Designing a nanobody against a pyridoxamine 5'-phosphate oxidase domain

A tryptophan sits on a helix at this site, with a glutamate beside it and another one turn away. It belongs to our target, a pyridoxamine 5'-phosphate oxidase N-terminal domain-containing protein from Actinomycetes. All structures and binding effects here are model predictions, and experiments might show otherwise.

Target sequence: MTLSTREREQFLAEPHIGALSVVERPDRAPLTVPIWYQYTPGGELWVRTGPDSRKARAIRSAGRFSLMVQRTEPTVRYVSVEGPVTRTAPDSHELSWEMAARYLPEDQVAAFVEYDRTRLGEHFVLYMRPEHWVAADLGSF

Starting nanobody: QVQLVESGGGLVQAGGSLRLSCAASGFTVEYYFMAWYRQAPGKEREWVAAILPGGGGTKYADSVKGRFTISRDNAKNTVYLQMNSLKPEDTAVYYCYVNPSGRYWGQGTQVTVSA

Numbering runs sequentially along each chain, without an antibody numbering scheme. The tryptophan is the target's W97, and the glutamates are E94 and E98. The nanobody meets this region with both its framework and its three CDR loops. Every mutation is in the binder, and each variant is built on and compared with the working design, the best one so far.

1. What happens with R103→L in CDR3? Result: predicted affinity is much higher, and this becomes the working design. The arginine makes a hydrogen bond to the target's S92 and a salt bridge with E94, and rests against L95. Leucine keeps only the L95 contact. The binder's N99 now also meets L95 but loses its hydrogen bond to the target's E98, while the binder's Y31 and W47 lose contact with the target's P41 and V109, respectively. A nonpolar partner for L95 may be worth more than the polar bonds, which must compete with water.

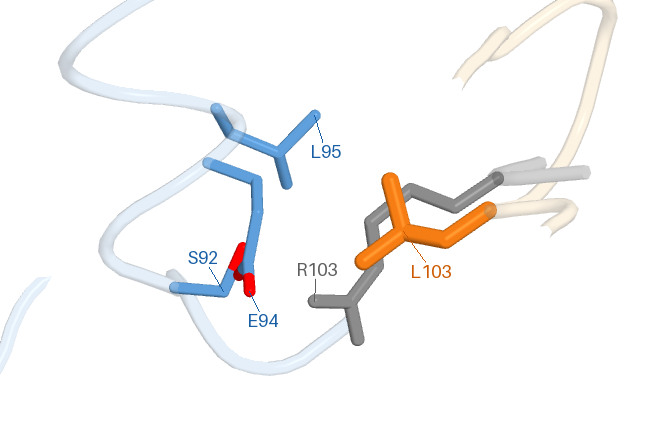
R103→L beside the target's S92, E94 and L95, with the old side chain gray, the new one orange and target residues blue. Each close-up shows one of several predicted models, with close polar atoms joined by dashes; the text goes by what most predictions agree on, which may be fewer bonds.

2. How does Y97→N in CDR3 fare? Result: predicted affinity is far lower, so the tyrosine stays. It lies against the target's E94 and E98 and hydrogen-bonds to E98, whereas the variant has no reliably modelled binding position. Asparagine can form hydrogen bonds too, but probably lacks the reach and surface needed here.

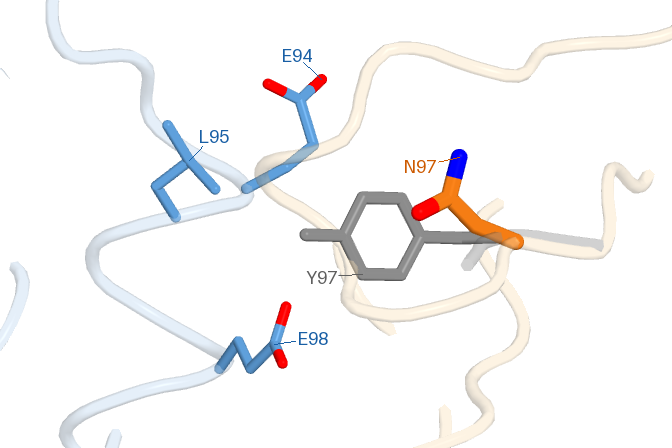
Y97→N, overlaid on the earlier design's pose, with the target's E94, L95 and E98.

3. What about Y97→F together with N99→P, both in CDR3? Result: the pair gives much lower predicted affinity and is dropped. The model cannot place this variant with confidence. Phenylalanine lacks the hydroxyl that bonds to the target's E98. Proline constrains the backbone and replaces an asparagine that touches the target's L95 and hydrogen-bonds to Y127. Either change, or both, could be responsible.

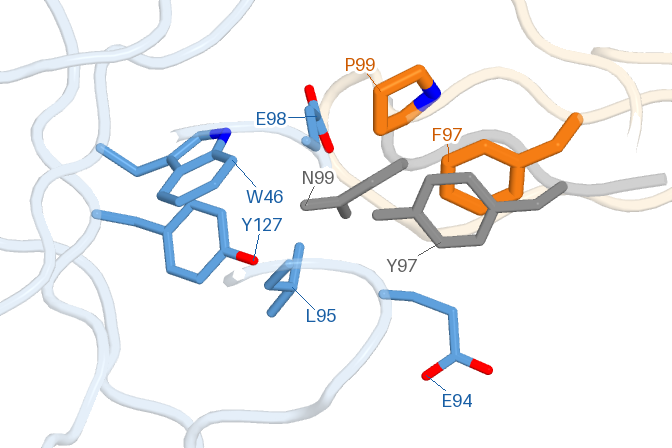
Y97→F and N99→P among the target's W46, E94, L95, E98 and Y127.

4. Where does K59→Q in CDR2 take us? Result: to lower predicted affinity, so the lysine remains. K59 hydrogen-bonds to the backbone of the target's A101 and L104. Glutamine keeps the A101 bond and the packing against A101 and E106, but misses L104, and the binder's K65 no longer packs against E106. Lysine's longer, positively charged side chain probably suits backbone oxygens at the end of a helix, with an acidic residue nearby.

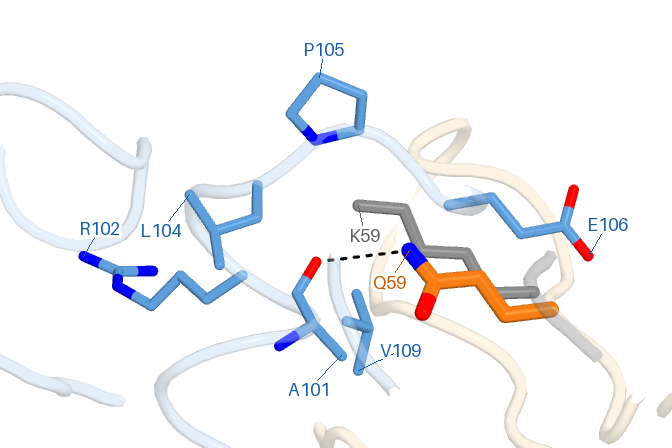
K59→Q near the target's A101, R102, L104, P105, E106 and V109.

5. What does F33→W in CDR1 do? Result: predicted affinity is much lower, and the variant is set aside. Phenylalanine sits against the target's E98 and A101, but with tryptophan the arrangement of the complex becomes uncertain. The double ring may be too bulky to lie against this part of the helix.

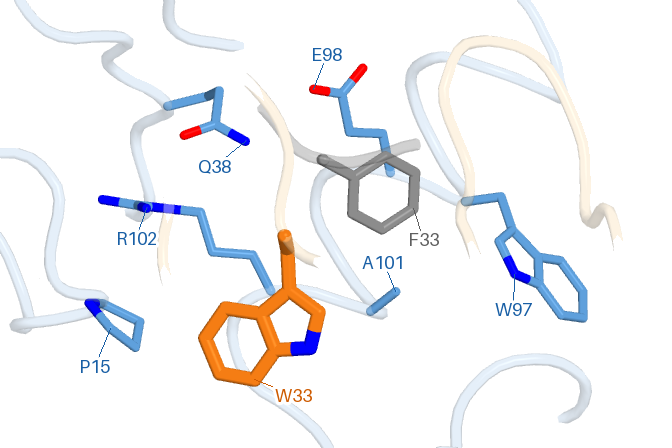
F33→W with the target's Q38, W97, E98, A101 and R102.

6. And Y31→L, also in CDR1? Result: this variant has higher predicted affinity and takes over as the working design, carrying L31 and L103. Tyrosine only grazes the target's T40 at this stage, and leucine does the same. The contacts do not explain the gain.

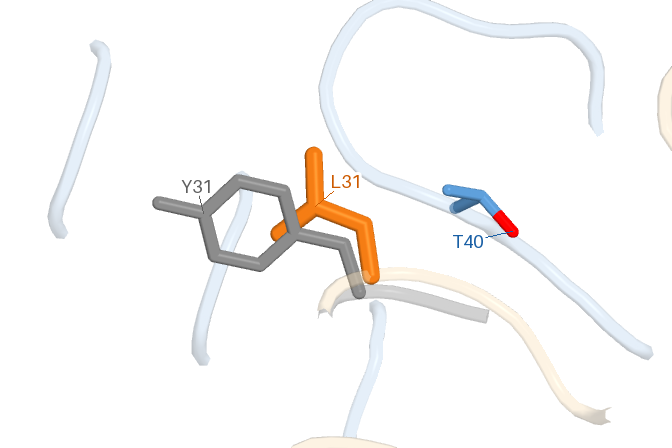
Y31→L next to the target's T40.

7. How does F33→W behave with L31 in place? Result: predicted affinity is again far lower, and F33 is kept. The phenylalanine's fit against the target's E98 and A101 gives way to a complex the model cannot settle. Seeing this in two backgrounds suggests that the difficulty lies with tryptophan at this position.

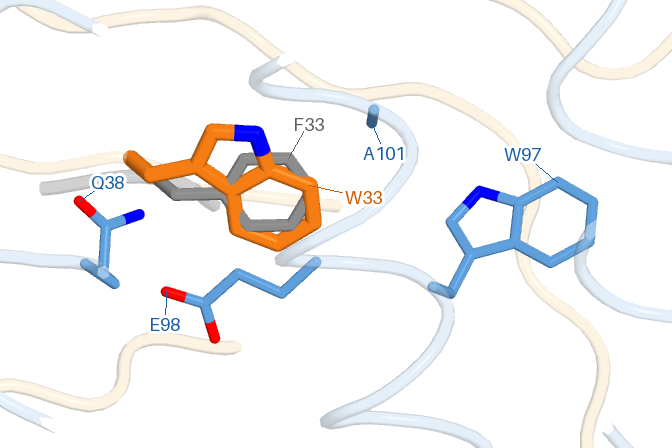
F33→W beside the target's Q38, W97, E98 and A101.

8. What follows from combining N99→G and G102→D in CDR3? Result: much lower predicted affinity, so neither mutation is adopted. No dependable binding geometry emerges. Glycine removes the side chain that meets the target's L95 and Y127. Aspartate adds bulk and charge where the binder only brushes the target's R87 and Y127. It might seem a natural partner for R87, but this paired change cannot tell us what it would do alone.

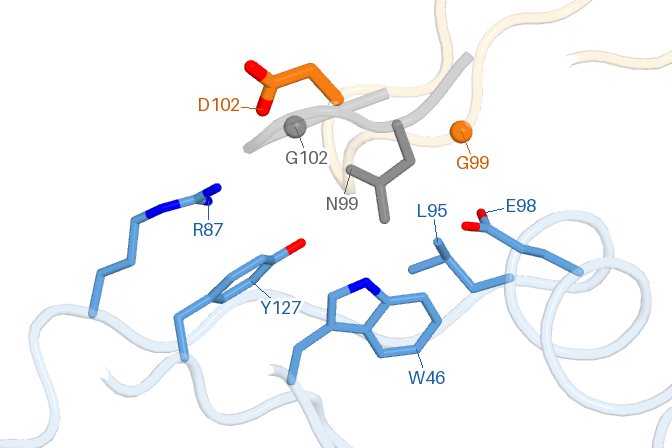
N99→G and G102→D with the target's W46, R87, L95, E98 and Y127.

9. How do L52→E in CDR2 and G102→K in CDR3 perform together? Result: predicted affinity is far lower, and both are discarded. The binder's L52 lies just within reach of the target's A101 and R102, and its G102 skims R87 and Y127. The variant's placement is unreliable. Glutamate may be a poor neighbour for alanine, or lysine may be repelled by R87, but we cannot separate the two effects.

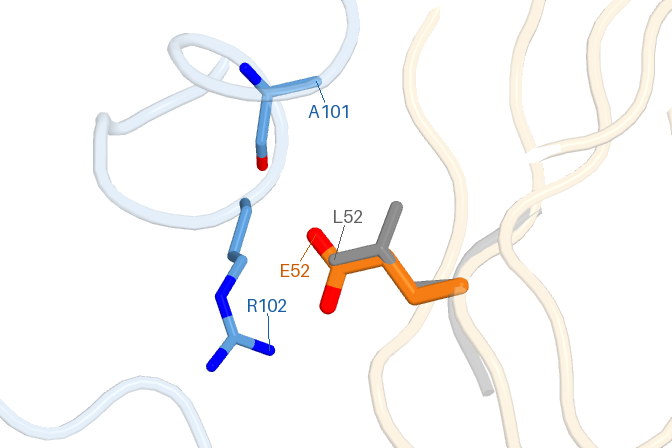
L52→E, overlaid on the earlier design's pose, near the target's A101 and R102.

10. What is the effect of F33→K in CDR1? Result: the working design stands, as the variant's predicted affinity is much lower. Lysine could in principle pair with the target's E98, yet the model finds no convincing complex. A flexible, charged chain seems a poor substitute for the flat ring covering E98 and A101.

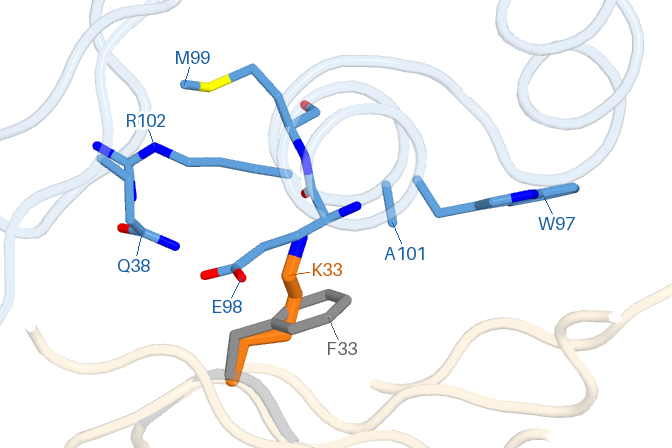
F33→K, overlaid on the earlier design's pose, with the target's W97, E98, A101 and R102.

11. What if we make N99→V in CDR3? Result: with valine, predicted affinity is far lower, so asparagine is retained. N99 both touches the target's L95 and hydrogen-bonds to Y127, while the variant cannot be positioned reliably. Valine has no polar group for that bond, and its branching may disturb the loop. Unlike the glycine and proline variants, this one isolates the position.

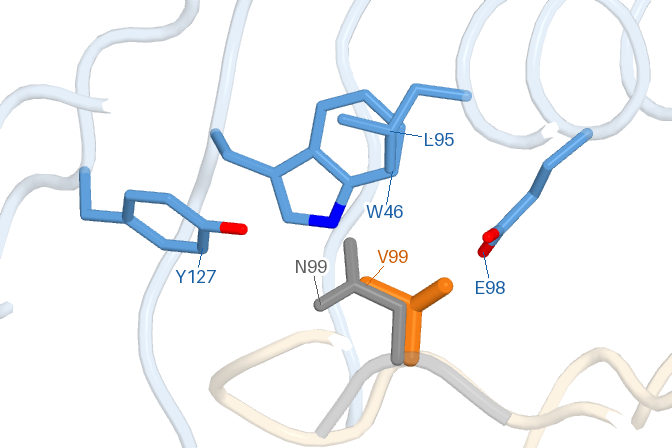
N99→V, overlaid on the earlier design's pose, among the target's W46, L95, E98 and Y127.

12. How does Y97→T in CDR3 compare? Result: predicted affinity is much lower, and Y97 stays. The tyrosine rests on the target's E94 and bonds to E98, but threonine leaves the binding mode in doubt. Both have a hydroxyl, though threonine's is probably too close to the backbone to do the same job.

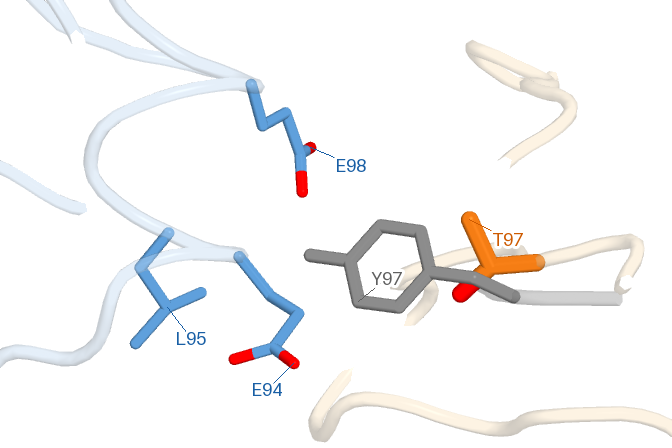
Y97→T with the target's E94, L95 and E98.

13. What comes of Y32→L in CDR1? Result: far lower predicted affinity, and the mutation is not kept. Y32 leans on the target's T40, and the leucine variant yields no trustworthy complex. That contact alone hardly explains so large an effect, so the ring may also support the shape of CDR1. The same substitution helped one position earlier, which shows how local these preferences are.

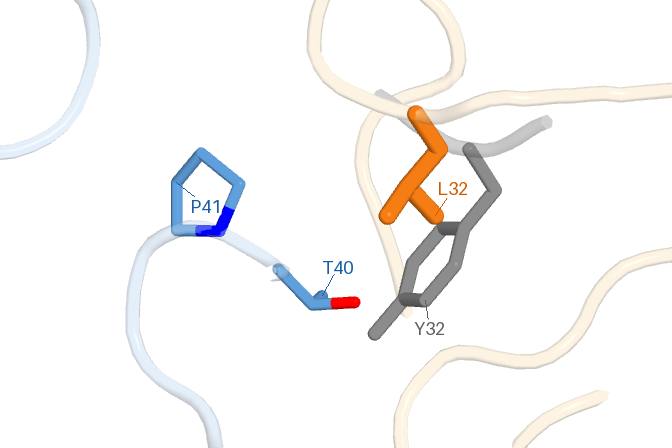
Y32→L beside the target's T40 and P41.

14. Now what of Y97→I in CDR3? Result: predicted affinity is lower, so the working design is unchanged. Isoleucine still packs against the target's E94 but cannot hydrogen-bond to E98. The binder's N99 gains packing and its G102 a backbone hydrogen bond, both with the target's Y127, while L103 loses the target's L95. The loss is milder than with asparagine or threonine, suggesting that nonpolar bulk does part of tyrosine's work.

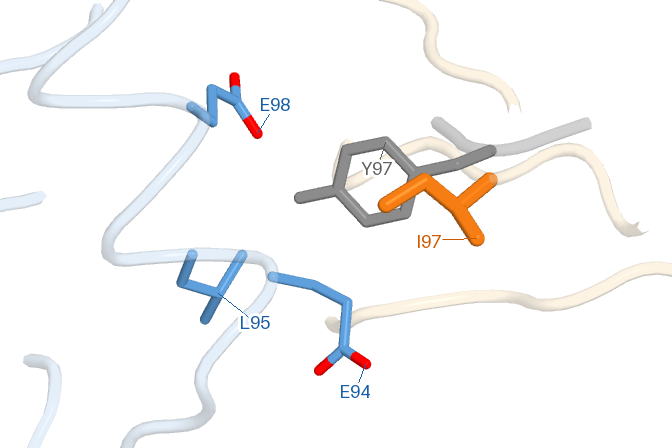
Y97→I near the target's E94, L95 and E98.

15. What happens when F33→Y in CDR1 joins S101→G in CDR3? Result: predicted affinity is higher, and both mutations enter the working design. Tyrosine covers the target's E98 and A101 as phenylalanine does, and the binder's L52 now packs against A101. Glycine gives up serine's hydrogen bond to the target's E44 but keeps the backbone bond to R87. Closer packing or a freer CDR3 turn may help, though neither mutation can be credited alone.

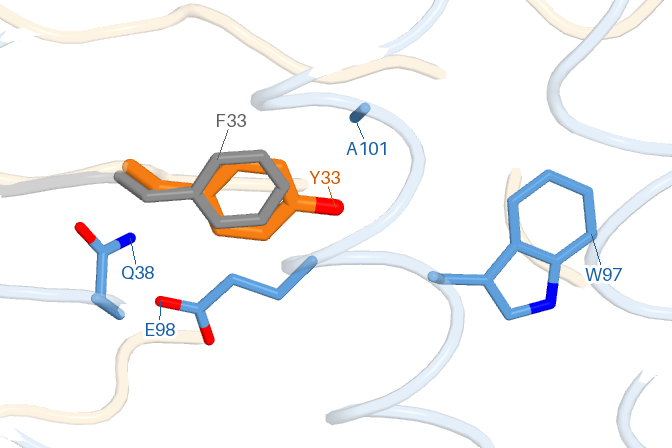
F33→Y with the target's Q38, W97, E98 and A101.

The best design overall carries Y31→L, F33→Y, S101→G and R103→L. Its predicted affinity is much higher than that of the starting nanobody, and its interface is modelled with confidence.

Final nanobody: QVQLVESGGGLVQAGGSLRLSCAASGFTVELYYMAWYRQAPGKEREWVAAILPGGGGTKYADSVKGRFTISRDNAKNTVYLQMNSLKPEDTAVYYCYVNPGGLYWGQGTQVTVSA

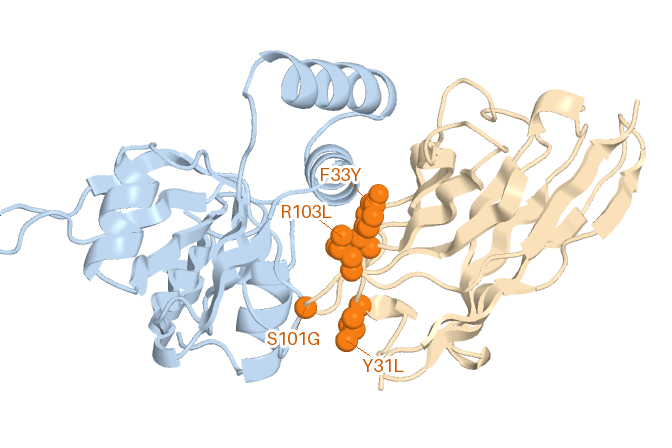
The whole final complex, with the target pale blue, the binder pale orange and side chains that differ from the start as orange spheres.

So what does this target want? Along its helix, the predictions favor a tyrosine at binder position 97 to cover E94 and bond to E98, and a single aromatic ring at 33 against E98 and A101. They favor leucine at 103 and asparagine at 99 beside the target's L95, lysine at 59 for the backbone of the target's A101 and L104, and tyrosine at 32 against its T40. Leucine is preferred to tyrosine at 31, and glycine at 101 is supported only alongside Y33.

Several binder contacts persist without having been tested. Y37 and W105 meet the target's E94, W47 meets its W97, Y60 and K65 engage its E106, and E44 pairs with its R117.

The predictions argue against tryptophan or lysine at binder position 33, smaller residues at 97, glutamine at 59, valine at 99 and leucine at 32. Charges at 52 and 102 are suspect, though tried only in combinations. Acidic as this site is, the models favor nonpolar packing with well-placed hydrogen bonds over simply offering it positive charge.